Substitutions in a nanobody against a PTS subunit IIB

The target was the PTS mannose/fructose/sorbose transporter subunit IIB from Enterococcaceae.

Target sequence: MGEIAFARVDSRLIHGQVVTKWAKSSGANVIYIVDDKISQDAFTKEIYQAAGSSYGFKVKAFSAEEVLAKWQVDHFGADKVFLLFSDVPTALTCLNQDLPIPVLNLGGMPLSQGKSFFIKNIALSQSEMEDLRQLAQAKQMVIYAQTVPDAQRKNL

Starting nanobody, numbered sequentially along the chain: ELQLVESGGGLVQAGGSLTVSCAASGFTFDSLAEHWSRQAPGKERELVATIMDMVGINYADTVKGRFTISRDNAKNTLYLQMNSLKPEDTAMYYCARFPPYHPHLSYWGQGTQVTVSG

Predicted structure:
């Protein structure tokens, strides 16, 4: 029976901290990258698949539409899934379409125009923060920022 | 502007060795991920080797044990040392780099030809 073992937003996607700390501790056996452009880019998918296999994880890449469709069809089949979103808007799309994520971790997201640090290394725009807080309340989910398991955690 | 220039290709006898390199110019930032790929005539492009920050190095099964990827960040240069070359390694070899925080953007070189004769 498929399940969502962990869900994270991280603009760097797969890097050592994701694979060694969050993914292993989650008990997931597969990483689902959710990014509309990567889902259509065979070479970029191959790079992340190679990265995941170094740590014993299969990697699949989906658009937001594809991952939602797969959940509706078979609840991710037999996969125990680490969901990895490339940005907040992609995660919001899936949440607004009722992908059942009870806890969302926010990882590294760089400072850019219109954004400010919520905590060190994790920047959000005002609209992203408001949308995430509204979803957390409406769906009774926990959304929190934490770069690595040992770091400071801050709930939205 | 960012440019990647491969060099070091050429004709080599089967069993021989060759190092190809990829020099970056026009930027000063390290890449999150770098890789070599190749395309033989009439075949699809295939991934050969990857090097990713904090993940490490991976090779295609067809080259594992024979090829070594490395990089010199001080020179902004990526290398592929190819040993025990076979005629089936004949291909155009390409490097690519991803900048940090833009994992779906790739910068590609124009390629360098490696030809392995029996």
């Amino acid at each position: 029976m498929g399940e969502i073992a962990f869900a994270r937003v991280d603009s760097r996607l797969i890097h050592g901290q994701v694979v060694t700390k969050w993914a292993k501790s989650s008990g997931a056996n597969v990483i689902y990258i959710v990014d509309d452009k990567i889902s259509q880019d065979a070479f970029t998918k191959e790079i992340y698949q190679a990265a995941g296999s170094s740590y014993g994880f299969k990697v699949k890449a989906f658009s937001a539409e594809e991952v939602l469709a797969k959940w509706q069809v078979d609840h991710f089949g037999a996969d125990k899934v680490f969901l990895l979103f490339s940005d907040v808007p992609t995660a919001l799309t899936c949440l607004n379409q009722d992908l059942p994520i009870p806890v969302l971790n926010l990882g590294g997201m760089p400072l850019s125009q219109g954004k400010s640090f919520f905590i060190k290394n994790i920047a959000l725009s005002q609209s992203e923060m408001e949308d995430l807080r509204q979803l957390a309340q409406a769906k009774q989910m926990v959304i929190y920022a934490q770069t690595v398991p040992d770091a400071q955690r801050k709930n939205l | 502007e960012l440019q990647l220039v491969e060099s070091g290709g050429g004709l080599v006898q089967a069993g021989g060795s060759l190092t190809v390199s990829c020099a970056a110019s026009g930027f000063t930032f390290d890449s999150l991920a770098e890789h070599w790929s190749r395309q033989a005539p009439g075949k699809e492009r295939e991934l050969v080797a990857t090097i990713m920050d904090m993940v490490g190095i991976n090779y295609a099964d067809t080259v594992k044990g024979r090829f070594t990827i490395s990089r010199d960040n001080a020179k902004n240069t990526l290398y592929l040392q190819m040993n025990s070359l076979k005629p089936e390694d004949t291909a155009m070899y390409y490097c690519a780099r991803f900048p940090p925080y833009h994992p779906h953007l790739s910068y590609w070189g124009q390629g360098t030809q490696v030809t392995v004769s029996g």

All structures and binding effects here were computed, and would need experiments to confirm them.

1. The first mutant changed D to N at position 53, in the binder's CDR2. The starting design had no reliable placement on the target, so the aspartate had no known partners. The variant looked like a worse predicted binder than the starting design, which remained the running best. It could not be placed reliably either, leaving no contacts to explain the result.

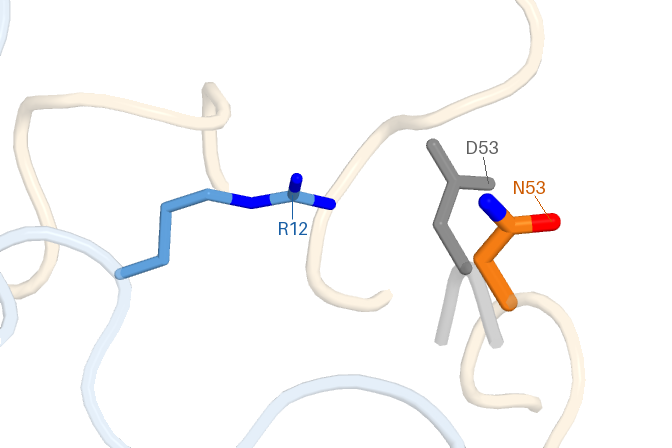
D to N at binder position 53 near target R12, with the old side chain gray, the new one orange and the target's residues blue. Throughout, dashed lines are the polar contacts of just the one model drawn; the text counts only contacts that most of the models share.

2. This mutant changed F to L at position 98, in CDR3, where the old contacts were likewise unknown. The prediction was a probably better binder, and it became the running best. The nanobody now took a definite position, with L98 against target I47 and Y48. The smaller, still hydrophobic leucine may have fitted this helical surface more easily than a rigid ring.

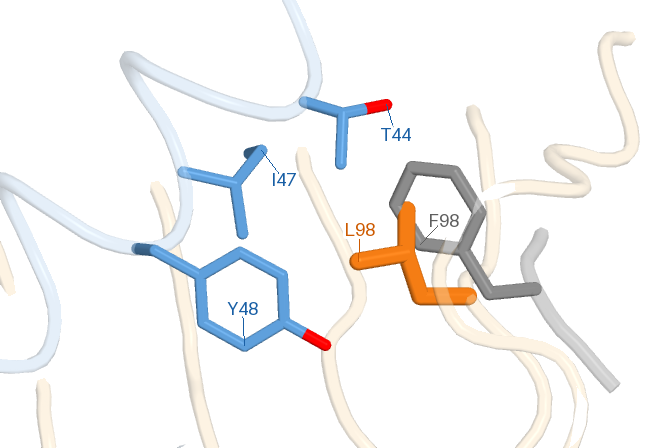
F to L at position 98, with target T44, I47 and Y48.

3. Next came G to I at position 56 and N to H at position 58, in CDR2, with P to G at position 100, in CDR3. The old residues had, respectively, grazed target S54, rested on A50 and leaned against R12. The substitutions made little difference to modelled binding and were dropped. Binder I56 found no lasting partner, H58 stayed on target A50, and G100 only skimmed target S11 and R12. New packing elsewhere, on target F43, H15 and A51, may have offset the loosened CDR3 contact.

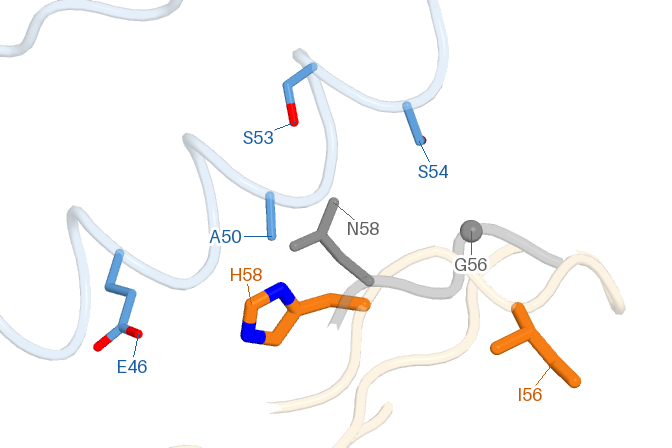
N to H at position 58 and G to I at position 56, with target E46, A50, S53 and S54.

4. Here G to I at position 56 and N to H at position 58 were joined by S to H at position 106, in CDR3. The glycine and serine had only brushed target S54 and T44, while the asparagine lay on A50. The variant looked like a better predicted binder and became the running best. Binder I56 met target Y55, H58 kept A50, and H106 packed against target F43 and hydrogen-bonded to T44. Binder H35 and L47 also reached F43 as R45 left it. Histidine offers both a ring and polar atoms, which plausibly suited this mixed patch, although its effect was not isolated.

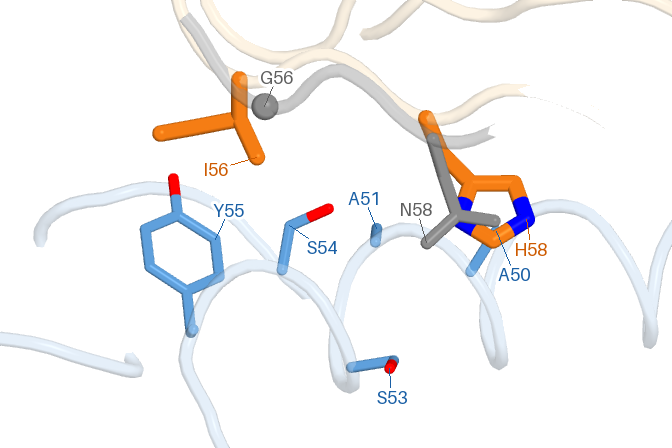
N to H at position 58 and G to I at position 56, with target A50, A51, S54 and Y55.

5. This mutant combined I to T at position 57, P to N at position 103 and H to F at position 106. Binder I57 had grazed target S54, and H106 had held F43 and T44. P103, in CDR3, had packed against target L13 and I38, its backbone hydrogen-bonding to Y48. The prediction was a probably worse binder. T57 had no stable contact, N103 merely brushed target K37, and F106 lay on target T44 and I47. Losing the hydrogen bonds may have contributed.

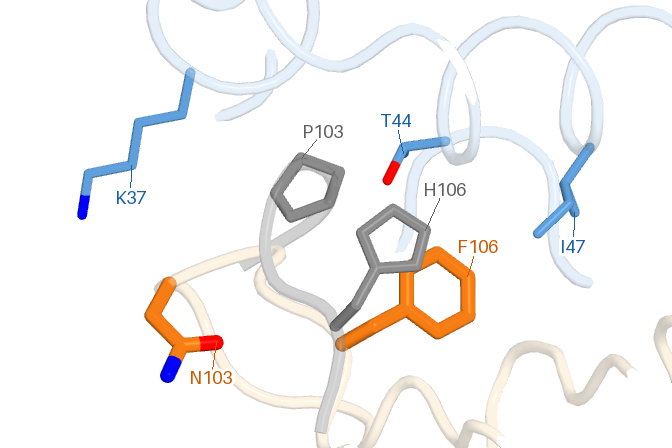
P to N at position 103 and H to F at position 106, with target K37, T44 and I47 and the old binder laid onto the new pose.

6. The substitutions here were L to M at position 32, P to N at position 103 and H to M at position 106. L32, in CDR1, had touched target R12 and Y48, while the other two held the patches around target I38 and F43. Computed binding was about the same, and the running best stayed. M32 made only glancing contacts, N103 made no lasting ones, and M106 kept target F43 without the hydrogen bond. Fresh packing by binder R45, L98 and H104 perhaps compensated.

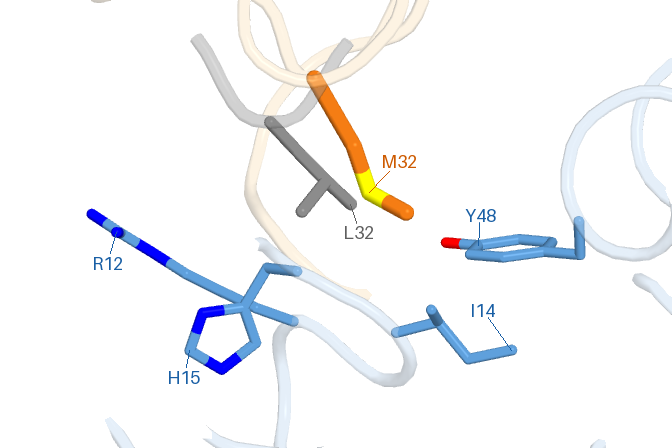
L to M at position 32, with target R12, I14, H15 and Y48.

7. This mutant changed L to F at position 32, D to I at position 53 and P to N at position 103. The leucine and proline had both touched target Y48. Binder D53 had formed a salt bridge with target R12, packed against H15 and hydrogen-bonded to the backbone of G16. The variant looked like a worse predicted binder than the running best. F32 lay on target I47 and Y48, but I53 and N103 had no steady partners. Releasing the target's R12 to G16 loop without a replacement anchor was a likely cost.

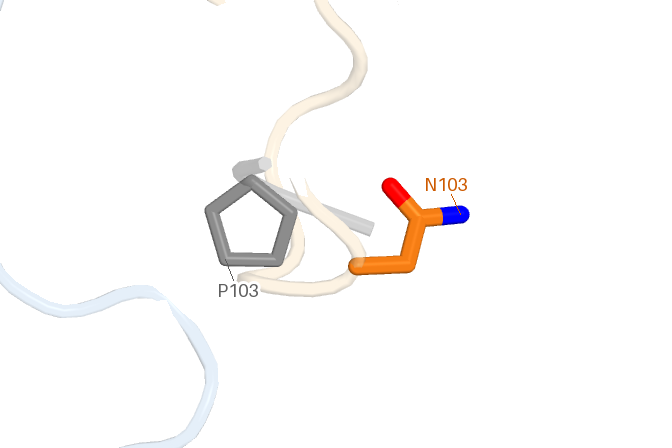
P to N at position 103, with the old binder laid onto the new pose and no target residue close enough to draw.

8. Next were H to Y at position 35, D to S at position 53 and I to M at position 56. H35, in CDR1, had touched target F43 and I47, D53 the target's R12 loop, and I56 target Y55. The calculation pointed to a probably worse binder. Y35 kept only I47, serine kept only the bond to target G16, and M56 stayed on Y55. The lost salt bridge and lost histidine packing against F43 could both have mattered.

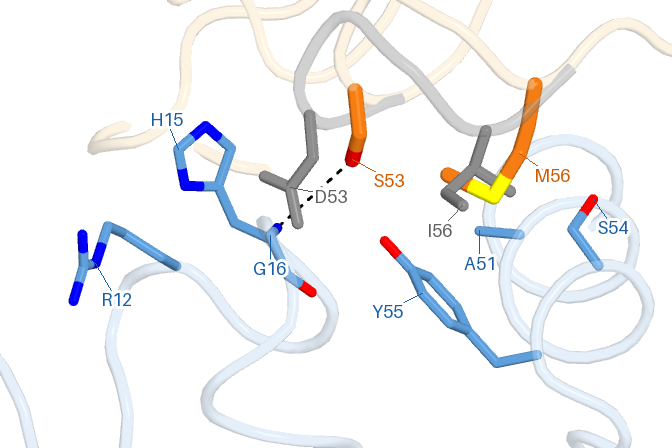
I to M at position 56 and D to S at position 53, with target R12, H15, G16 and Y55.

9. This mutant carried L to I at position 32, D to N at position 53 and P to G at position 103. Between them, the old residues had held the target's R12 loop, I38 and Y48. The substitutions made predicted binding worse. I32 preserved the leucine's contacts, but N53 retained only target H15, and G103 made just fleeting contact. Neutral asparagine cannot form a salt bridge, and apparently nothing made up for the losses.

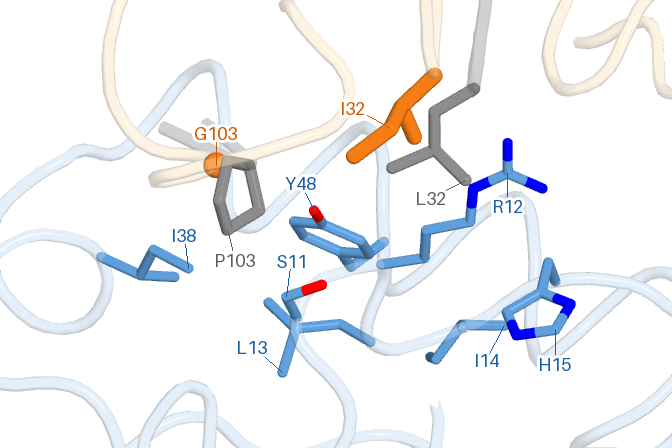
P to G at position 103 and L to I at position 32, with target R12, L13, I38 and Y48.

10. Here D to N at position 53 came with P to L at position 100 and Y to K at position 101. Binder D53 and P100 had both engaged target R12, and Y101, in CDR3, had rested on target P110. The variant looked like a far worse predicted binder than the running best. N53 and L100 only skimmed the target, and K101 found no lasting partner. Lysine lacks a flat face for packing on proline and may have been unwelcome near R12, though its share of the loss was unknown.

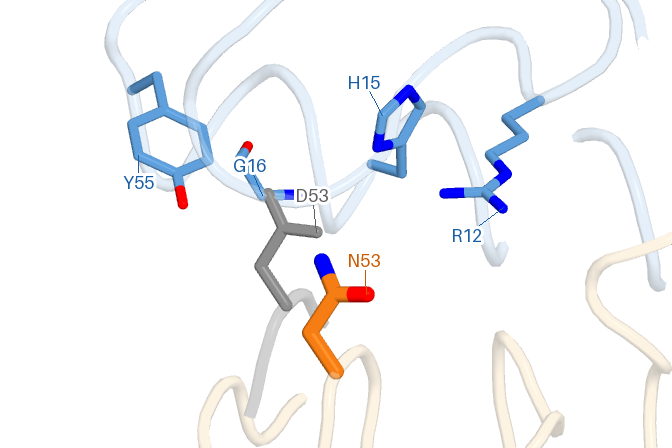
D to N at position 53, with target R12, H15, G16 and Y55.

11. This mutant changed L to I at position 32, D to L at position 53 and P to G at position 103, again replacing partners of the target's R12 loop, I38 and Y48. The prediction was a probably worse binder. I32 kept target R12 and Y48, L53 lay on target H15, and G103 retained only its backbone bond to Y48. The aspartate's polar links were gone with no new ones in exchange, which probably counted against it.

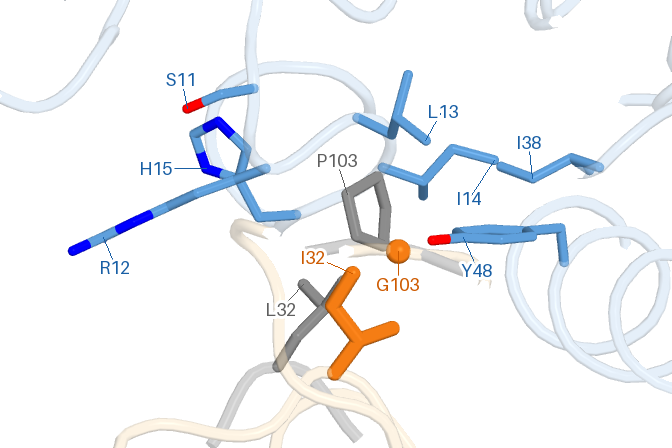
P to G at position 103 and L to I at position 32, with target R12, L13, H15, I38 and Y48.

12. Then came D to A at position 53, P to I at position 103 and H to M at position 106. The old residues had hydrogen-bonded to target G16, Y48 and T44, respectively. The substitutions made modelled binding far worse. The nanobody could no longer be placed with confidence, so no new contacts could be read. Disturbing separate anchoring sites together may have been too much.

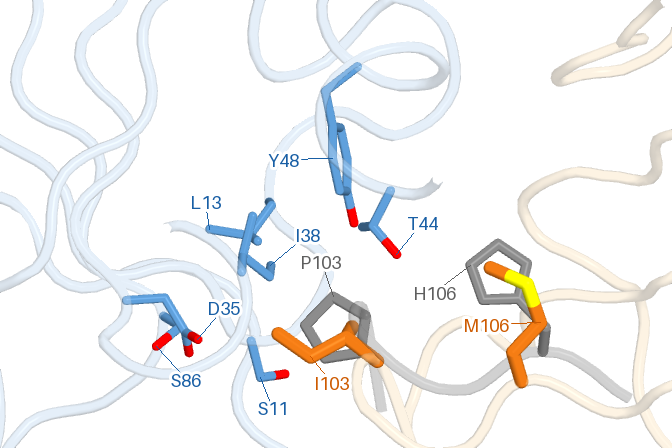
P to I at position 103 and H to M at position 106, with target L13, I38, T44 and Y48.

13. This mutant changed M to Y at position 52, D to H at position 53 and P to Y at position 100. M52, in CDR2, had touched target Y48 and A51, and the other two had engaged target R12. The variant looked like a worse predicted binder than the running best. Y52 added packing and a backbone hydrogen bond at target I14, H53 kept target H15, and Y100 kept R12. Those gains seemingly did not cover the loss of R12's salt bridge and its packing with binder L32.

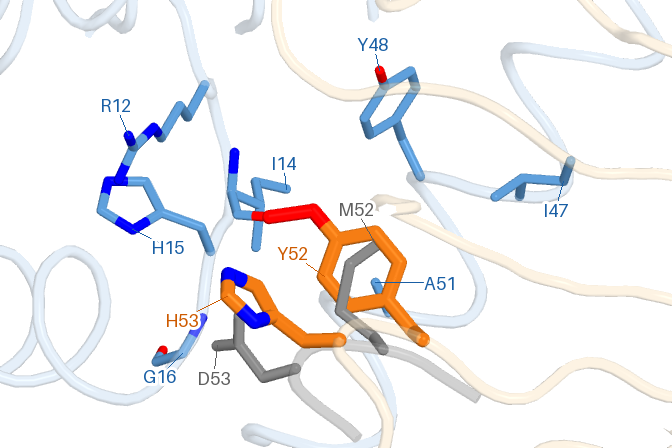
M to Y at position 52 and D to H at position 53, with target R12, I14, H15, Y48 and A51.

14. The next set was I to R at position 56, L to W at position 98 and Y to V at position 101. These had rested on target Y55, Y48 and P110, respectively. The calculation indicated a probably much worse binder, with no trustworthy placement. Crowding by tryptophan would fit the earlier preference for leucine over phenylalanine, but the new charge or the lost tyrosine ring could equally have been responsible.

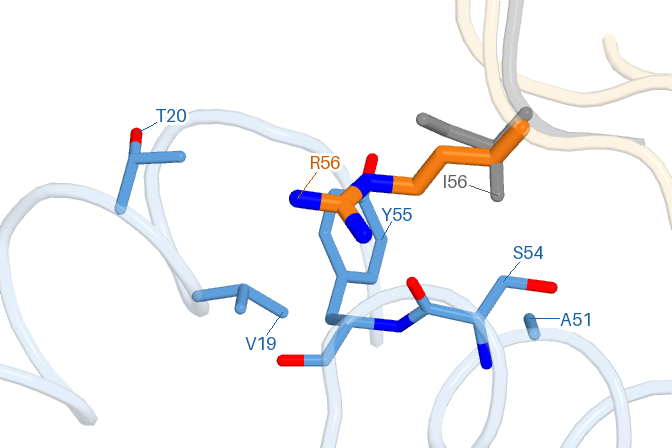
I to R at position 56, with target V19, T20, A51, S54 and Y55 and the variant laid onto the earlier design's pose.

15. This mutant changed L to Y at position 32, M to I at position 52 and D to L at position 53. The leucine had touched target R12 and Y48, the methionine Y48 and A51, and the aspartate R12, H15 and G16. The substitutions made predicted binding far better, giving a new running best. Y32 hydrogen-bonded to the backbone of target I14 and packed against I14, H15, I47 and Y48. I52 covered target I47, A50 and A51, L53 lay on H15, and binder H58 gained a hydrogen bond to target E46. Tyrosine bridging loop and helix, with hydrophobic neighbors alongside, plausibly made the salt bridge dispensable.

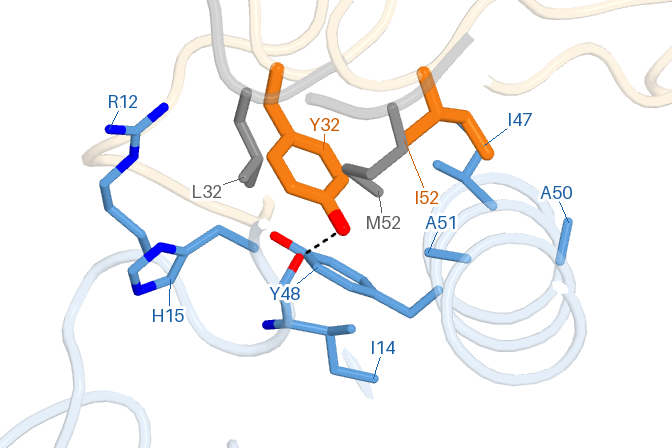
L to Y at position 32 and M to I at position 52, with target I14, H15, I47, Y48, A50 and A51.

16. Here the substitutions were S to I at position 31, in CDR1, V to T at position 55, in CDR2, and P to G at position 103. Only the proline had steady partners, target L13, I38 and Y48. The variant looked like a better predicted binder and became the running best. None of the new residues held lasting contact, although binder H106 gained packing on target F43. The contacts did not clearly explain the improvement.

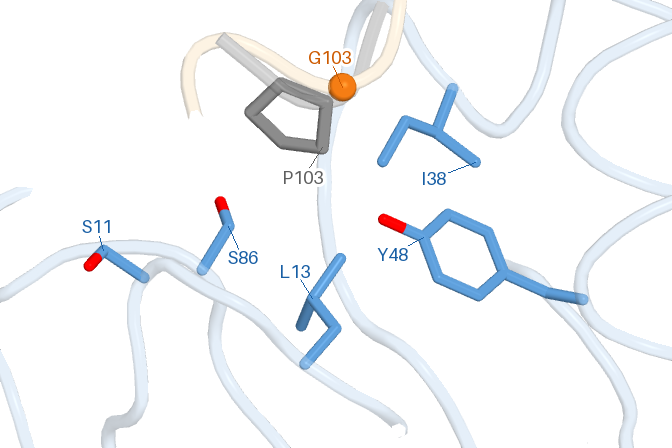
P to G at position 103, with target S11, L13, I38, Y48 and S86.

17. This mutant changed only Y to L at position 32. The tyrosine had bonded to the backbone of target I14 and packed against I14, I47 and Y48. The prediction was a probably worse binder, so tyrosine stayed. Leucine reached only Y48, and a new salt bridge from binder D30 to target R12 evidently did not compensate. This single substitution suggested that the tyrosine's reach and hydrogen bonding mattered.

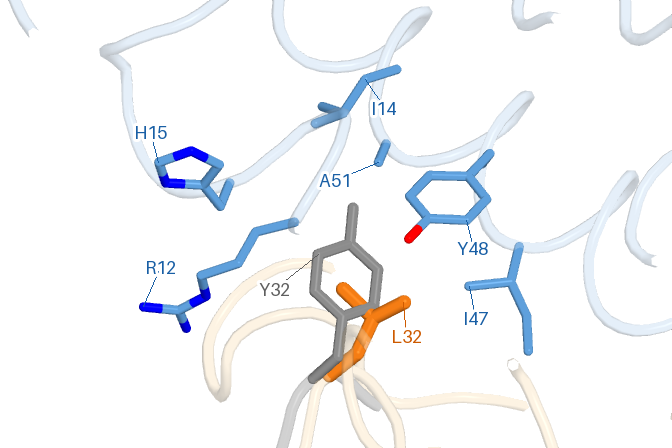
Y to L at position 32, with target R12, I14, I47 and Y48.

The best design overall was mutant 16, predicted to bind far better than the start. It carried the substitutions from mutants 2, 4, 15 and 16.

Final sequence: ELQLVESGGGLVQAGGSLTVSCAASGFTFDIYAEHWSRQAPGKERELVATIILMTIIHYADTVKGRFTISRDNAKNTLYLQMNSLKPEDTAMYYCARLPPYHGHLHYWGQGTQVTVSG

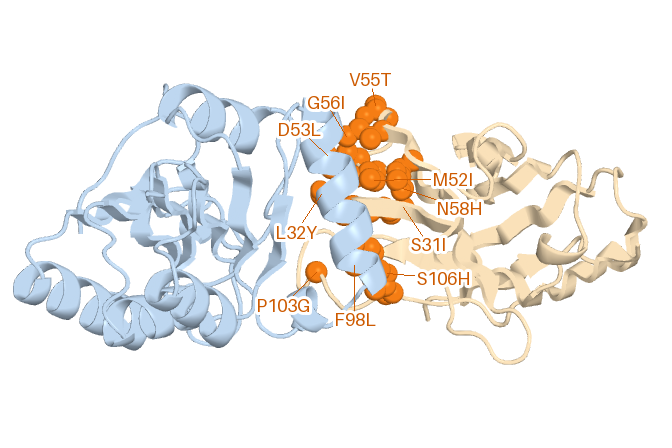
The final complex, with the target pale blue, the binder pale orange and side chains that differ from the start as orange spheres.

The predictions favored hydrophobic cover over the target's helical stretch from F43 to Y55, edged with hydrogen bonds. That meant medium-sized aliphatic side chains at binder positions 52, 56 and 98, with framework R45, L47 and W108 around target F43. They also favored tyrosine at position 32, linking this surface to target I14, and retained an aromatic Y101 against target R12 and P110. Histidines at positions 58 and 106 combined packing with hydrogen bonds, the first to target E46 and the second to D41 and T44. Of these choices, only Y32 and L98 were tested singly.

The predictions argued against a bulky ring at position 98, and against combinations that removed Y101 or stripped several polar anchors together. Replacing binder D53 was favorable only when leucine arrived there alongside Y32 and I52, so the modelled preference was to keep that salt bridge until the same target loop was well held another way.